A tryptophan on a β-strand marks the spot where the tail of a 73-residue minibinder meets its target, a TIR domain-containing protein from Actinomycetes. The site also offers strand edges for backbone hydrogen bonding and a helix that mixes hydrophobic and charged side chains. Every structure and every effect on binding described here is predicted by computation, not measured.

The target sequence is: MVFGGAREALRKSAKLDSYDIFLSHSFRDAEIILGVKKILERSGRTVYVDWIEDAQLDRSSVTAETADLLRRRMKQSLSLVYAYSESSTTSKWMPWELGYFDGYRSGQSIGIMPLVSGPGVKPAGQEYLGLYPRVEELKSESGRLLPYVVRGPGDGTQWKSLEDLGRATSSFKRLANGR

The starting binder is: MSIFSDYVILGSKEDENGTQYFELVKKEDLNNPDKSRIIVSGNGIRERKKDKDGKWITVLEYYIQSSRKTIKD

Backbone model:
Amino acid sequence: MVFGGAREALRKSAKLDSYDIFLSHSFRDAEIILGVKKILERSGRTVYVDWIEDAQLDRSSVTAETADLLRRRMKQSLSLVYAYSESSTTSKWMPWELGYFDGYRSGQSIGIMPLVSGPGVKPAGQEYLGLYPRVEELKSESGRLLPYVVRGPGDGTQWKSLEDLGRATSSFKRLANGR
Amino acid sequence: MSIFSDYVILGSKEDENGTQYFELVKKEDLNNPDKSRIIVSGNGIRERKKDKDGKWITVLEYYIQSSRKTIKD
């Protein structure tokens, strides 16, 4: 891309003042999380990813400076999506981010998004993560697969729009059926 | 208005079954053949890199968990 002064200035000022979603992820998933960000953005969400939005951040170590920045970004975010993968079990920051965000906003502003190794594979159990709603793909009324906020087992599954994650006036709906 | 991503969509492609997928790269890596490319297809996400011989290989692959249930009012 050829630099014009306005284009360069826009890119340098692209860091947002607020985000719909703080995307919590393992350091080891950093590059693949770009795809998750793309999928969430297609749903109309603005998404914070630390190595994208704050490129100088060192997530490999625990420092007070890193914690201060992450707290600030979480306070700028309406919701937190916890990108749960096999790599998550060794993350230094993800459990801390989850606890901070739960305390700052609420557990209902948190969605656990399982990243699984293949179609139809179920995620390994993480019992404490079951305290929060999930972000999973469901078919919209038009038949497209889109991410939704989901809770409850099987036939009692409830859902709401992804844009409603972290919104105080939203409520879950039940899947309607002839049962 | 959605503002600004640090990535570029290199293009959308169709496989032999008509399934569309997108190839993404970080803007600063656009002209760097040694950097990862991210492929998004449906709920699947793959990280691809060149190996020592210059061949693209998949080094990580995840799917967002999906249910076949349809939302209804």

Each round mutates the reference, meaning the best design so far, and is judged against it.

What happens with Y7Q/Y63M, which replaces tyrosines on the binder's first and fifth strands? The result is a large predicted loss. Tyr7 lies against target Leu34 and Lys38 and hydrogen-bonds to Glu41, while binder Tyr63 covers target Ser117 to Pro119. The variant cannot be placed reliably, suggesting that at least one ring matters.

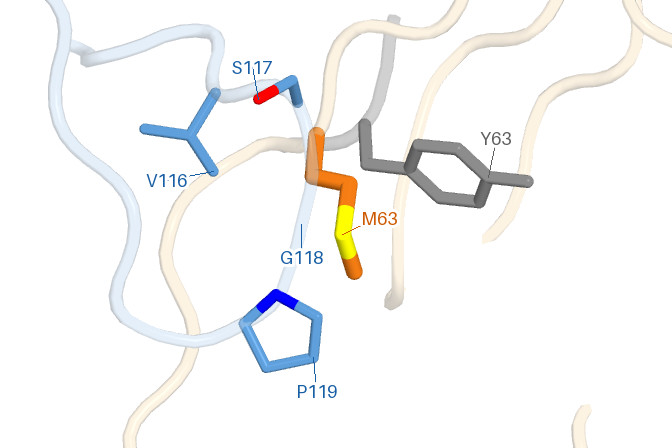
Y63M beside target Val116 to Pro119, with the old side chain gray, the new one orange and target residues blue. These views use one predicted model apiece and draw its polar contacts as dashes; the text follows the consensus of the predictions, so the two can differ.

How does the loop pair F4S/S67T fare? It is predicted to be tolerated, with no clear change, and the reference stays. Binder position 4 has no lasting contact either way. Thr67 loses serine's backbone hydrogen bond to target Glu137, but binder Ile64 now touches that glutamate, perhaps compensating.

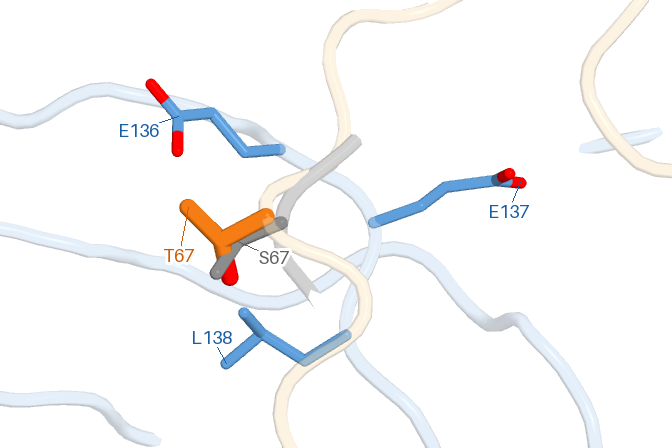
S67T with target Glu136, Glu137 and Leu138.

What about K69I/T70Q, in the binder's tail? This brings a predicted gain and becomes the reference. Ile69 keeps the backbone bond to target Lys139 and the contact with Leu175, and adds Thr157. Binder Gln70 hydrogen-bonds to the backbone of target Lys139 and Ser140. Either the hydrophobic packing or the new bonds could secure the tail.

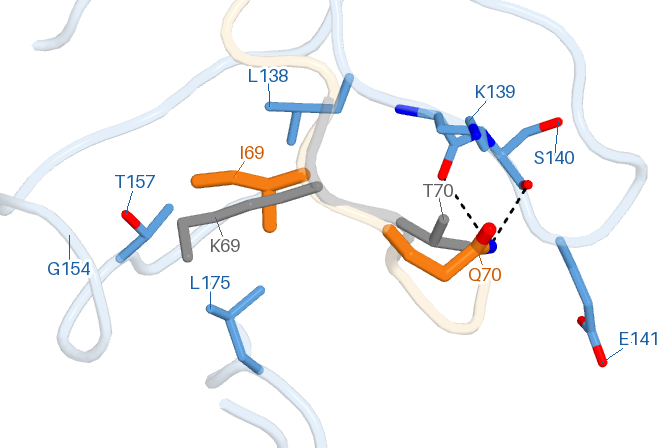
K69I/T70Q with target Lys139, Ser140, Thr157, Leu175 and their neighbours.

Does L60S/Q70I, on the fifth strand and tail, help or hurt? It is predicted to be very harmful. Small, polar Ser60 gives up most of leucine's contact with target Ile32. Binder Ile70 touches target Glu141, but its side chain cannot form glutamine's hydrogen bonds. Both changes may contribute.

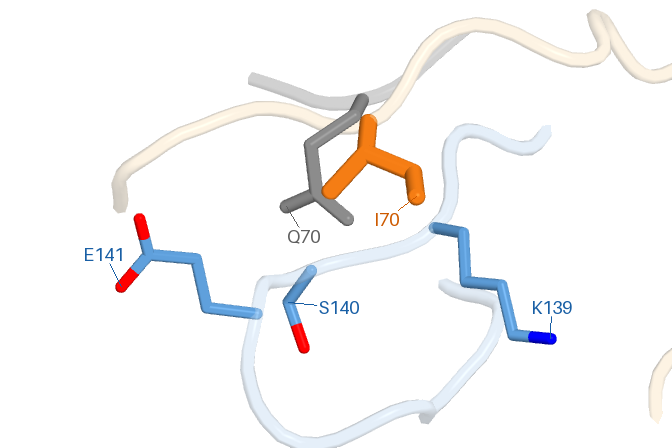
Q70I beside target Lys139, Ser140 and Glu141.

And L60F on its own? The variant is much less likely to bind, by the model. Where binder Leu60 rests on target Ile32, a rigid aromatic ring may not fit, although no dependable complex emerges to show this.

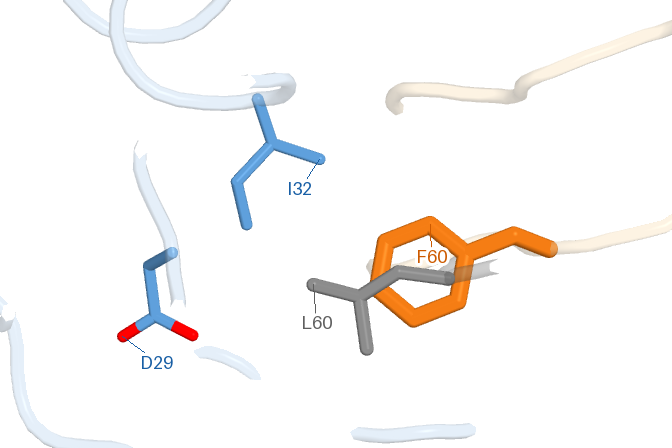
L60F with target Asp29 and Ile32.

What follows from Y63Q/I69K, again on the fifth strand and tail? A far weaker binder is expected, with no settled placement. The mutations remove the ring lying over target Ser117 to Pro119 and the isoleucine touching Thr157. Since the starting binder docks with Lys69, losing Tyr63 is the likelier cause.

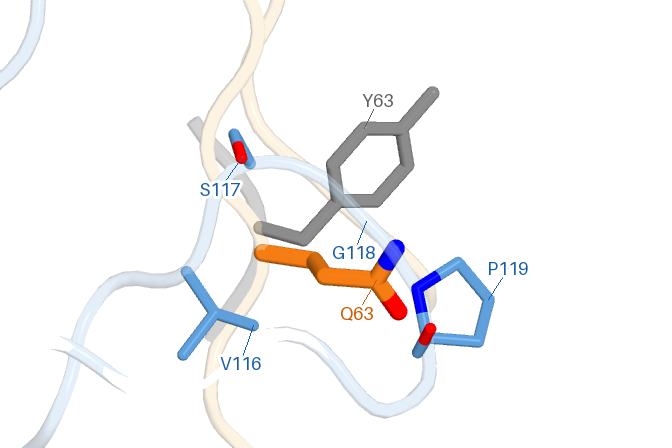
Y63Q beside target Val116 to Pro119.

How does the binder take F4I/I64G, in its opening loop and fifth strand? The pair is predicted to be severely damaging, and docking becomes uncertain. Phe4 only grazes target Ile52, whereas binder Ile64 nestles against target Ile39 and Met113. Glycine plausibly empties that hydrophobic spot and loosens the strand.

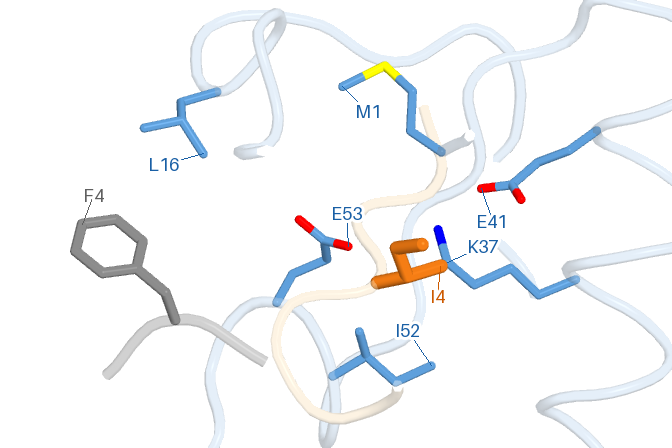
F4I laid onto the earlier design's pose, with target residues including Lys37, Glu41 and Ile52.

What does I45Q/L60P/Q65L/I69F do, running from the fourth strand into the tail? It gives a large predicted loss, and the binder sits differently. Gln45 leaves isoleucine's patch on target Ile32, Gly35, Val36 and Ile39, and binder Pro60 loses Ile32 too. Binder Leu65 and Phe69 keep their backbone bonds, so lost helix packing is a reasonable suspect.

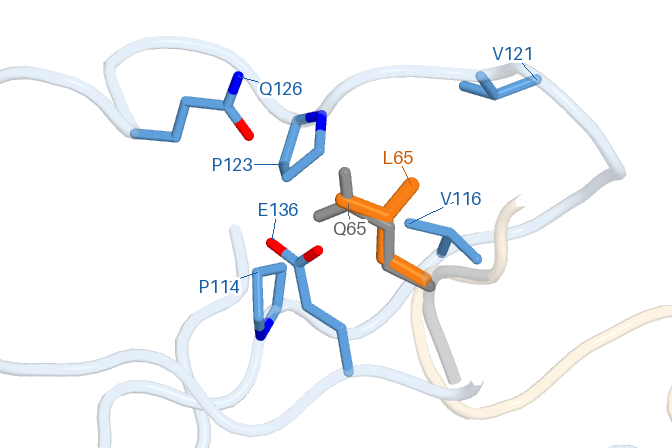
Q65L with target residues including Pro114, Val116 and Glu136.

Where does Y62K/Q65P, on and just after the fifth strand, lead? The model makes it much less likely to bind. Lys62 still touches target Ile32 and Leu115, but loses tyrosine's hydrogen bond to Asp29 and contact with Ser85. Binder Pro65, having no amide hydrogen, drops the backbone bond to target Pro114.

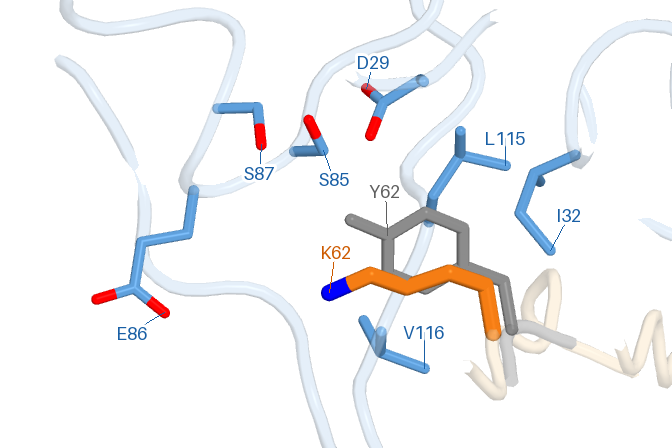
Y62K with target residues including Asp29, Ile32, Ser85 and Leu115.

What comes of F22L/N43V, on the second strand and a loop? The predicted loss is large. In the reference, Phe22 brushes target Lys38 and binder Asn43 contacts target Glu137. The variant has no trustworthy placement, which these modest contacts do not readily explain.

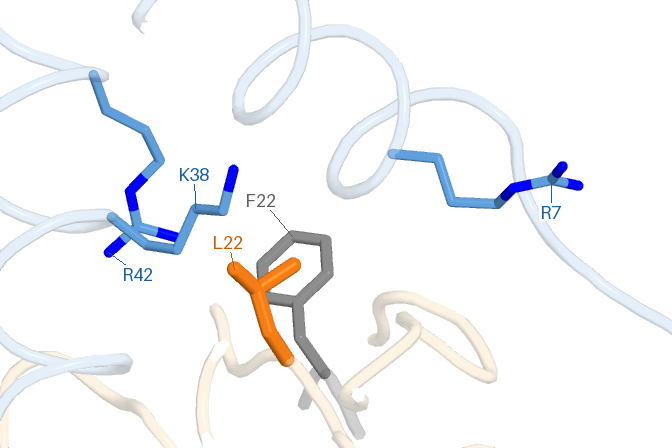
F22L with target Arg7, Lys38 and Arg42.

How about Q20R/L24F/Y63R/R68Q, across two strands and the tail? This is expected to be a much weaker binder, and its position is unresolved. In the reference, Gln20 has no stable partner, Leu24 meets target Leu34 and Lys38, and binder Arg68 meets target Leu145. Tyr63's ring disappears again, but the four effects cannot be separated.

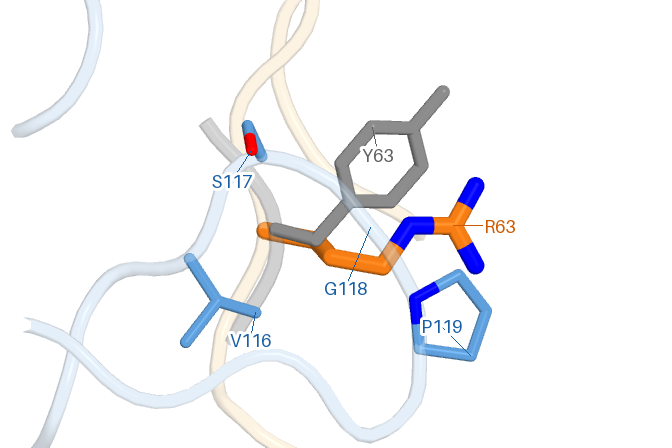
Y63R beside target Val116 to Pro119.

What is the effect of K26R/E47Y/Q65A/S67T, with two strand and two loop mutations? The set is predicted to be advantageous and is carried forward. Arg26 touches target Leu34 where lysine touched Trp51. Binder Tyr47 replaces an acid against target Glu31, possibly easing repulsion. Binder Ala65 retains backbone bonds to target Pro114 and Glu137, while binder Thr67 loses serine's hydrogen bonds. Salt bridges also appear from binder Asp6 and Glu14 to target Lys37 and Arg144, respectively. No single mutation can claim the gain.

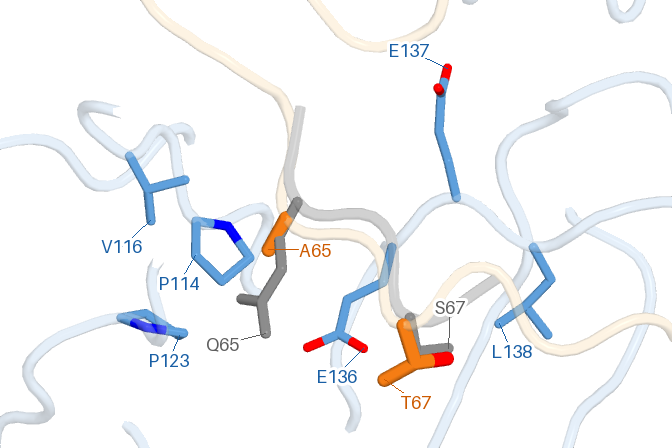
Q65A/S67T with target residues including Pro114, Glu136 and Glu137.

What if those loop positions change again, as A65N/T67F? That is predicted to be highly damaging, leaving no convincing complex. Ala65 pairs with the target backbone and binder Thr67 skims target Glu136 to Leu138, so larger side chains may disturb this close approach.

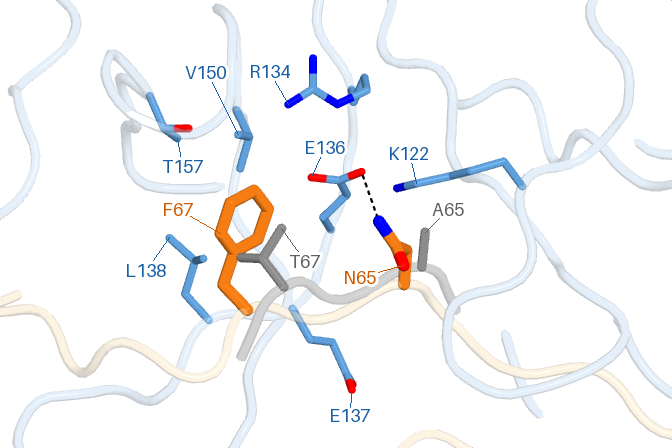
A65N/T67F with target Glu136, Glu137, Leu138 and surrounding residues.

Does S5G, in the opening loop, make a difference? It is predicted to be helpful and joins the reference. Ser5 has no persistent contact, while Gly5 lightly touches target Leu34 and Trp51, and binder Tyr7 gains target Lys37. Glycine's flexibility may let the loop settle against the helix.

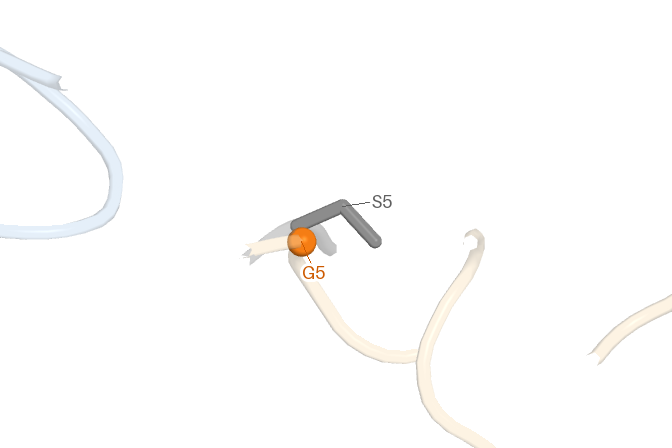
S5G, with no target residue near enough to draw.

How does N43I/Y47F/L60K/A65L, spread over loops and strands, turn out? By the model, binding is far less likely. The original residues touch target Leu145, Glu31, Ile32 and Pro114, respectively. With no reliable placement for the variant, the cause remains open.

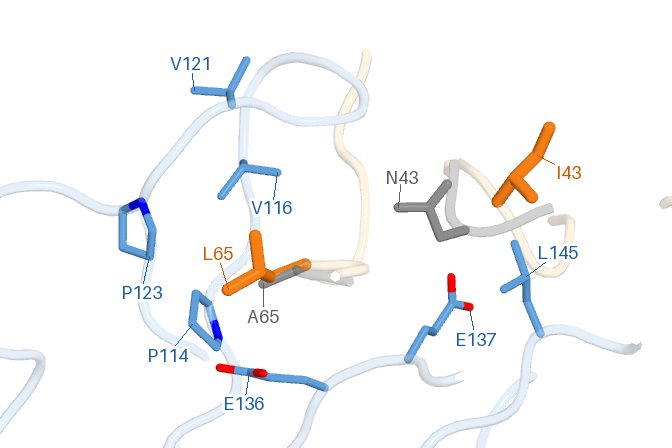
N43I/A65L with target residues including Pro114, Glu136 and Leu145.

What does T19I do on the second strand? It produces a large predicted loss. Neither side chain holds a target contact, and the small shifts elsewhere, such as binder Ile64 leaving target Glu136, do not explain the result.

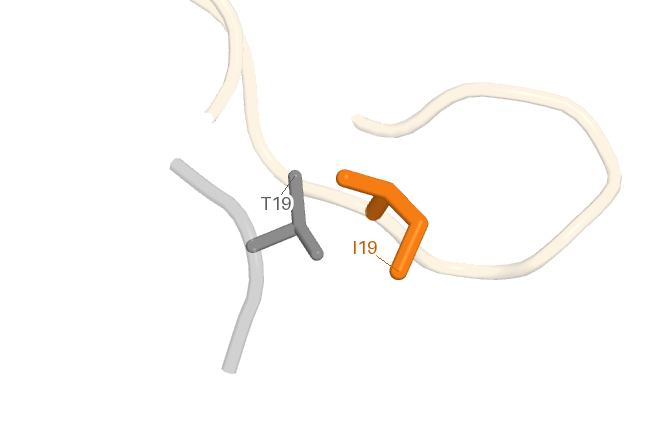
T19I, with the old binder laid onto the new pose and no target residue near enough to draw.

What about an acid near each end of the binder, F4D/R68E? A much weaker binder is expected. Asp4 trades phenylalanine's packing on target Trp51 for a place near the like-charged Glu41. Binder Glu68 loses arginine's contact with target Leu145, and binder Asp6 loses its salt bridge. Repulsion and lost packing probably combine.

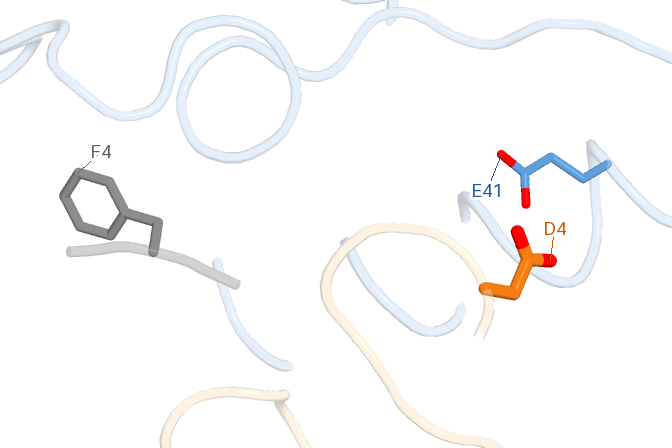
F4D near target Glu41, with the old binder laid onto the new pose.

How does I9V/L60K, on the first and fifth strands, compare? It yields a predicted gain and becomes the reference. Val9 touches target Lys38 less than isoleucine does. Binder Lys60 keeps the packing on target Ile32 while adding a salt bridge to Asp29 and a hydrogen bond to the backbone of Arg28. Its hydrocarbon stem and charged tip seem to suit this spot, so the earlier loss involving L60K may reflect the accompanying mutations, though lysine is never tested alone.

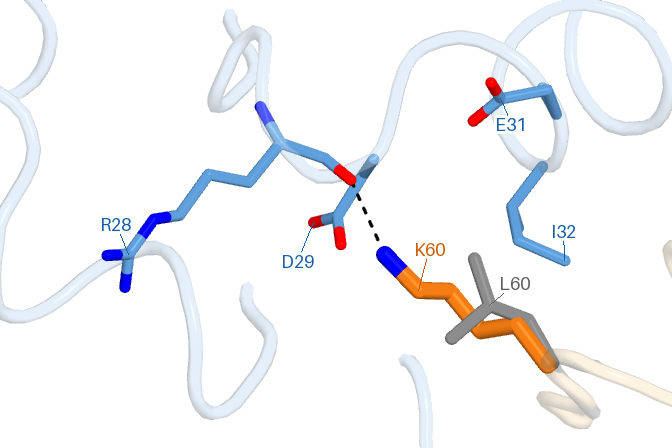
L60K with target Arg28, Asp29, Glu31 and Ile32.

This design, carrying S5G/I9V/K26R/E47Y/L60K/Q65A/S67T/K69I/T70Q, is the best overall and is expected to be a far stronger binder than the start.

Its sequence is: MSIFGDYVVLGSKEDENGTQYFELVRKEDLNNPDKSRIIVSGNGIRYRKKDKDGKWITVKEYYIASTRIQIKD

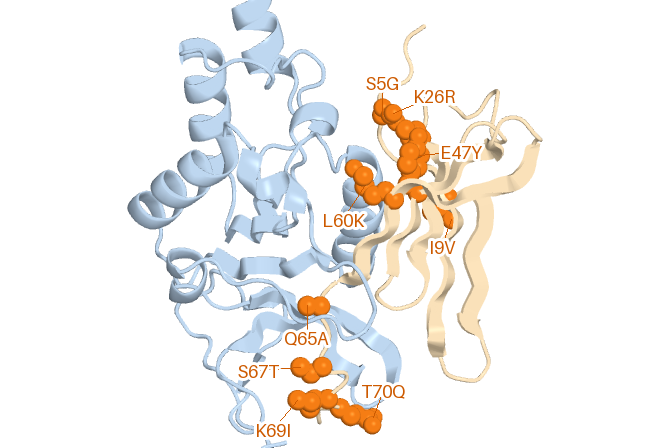
The final complex, with the target pale blue, the binder pale orange and side chains that differ from the start as orange spheres.

The predictions favor a binder that covers the target helix with hydrophobic side chains, here Tyr7, Ile38, Val40 and Ile45. Around these they favor complementary charges, with binder Asp6, Glu14 and Lys60 facing target Lys37, Arg144 and Asp29. Binder Tyr62, Tyr63 and Ile64 supply aromatic and aliphatic packing, while positions 63, 65, 69 and 71 pair with the target backbone. In the binder's tail, the favored pattern is hydrophobic Ile69, hydrogen-bonding Gln70, and Ile71 against target Tyr148 and Trp159.

Single mutations support glycine at binder position 5 and argue against phenylalanine at 60 and isoleucine at 19. Less directly, the combined mutations suggest avoiding the loss of interface tyrosines, glycine at 64, a polar residue at 45, proline at 60 or 65, and acids at 4 and 68.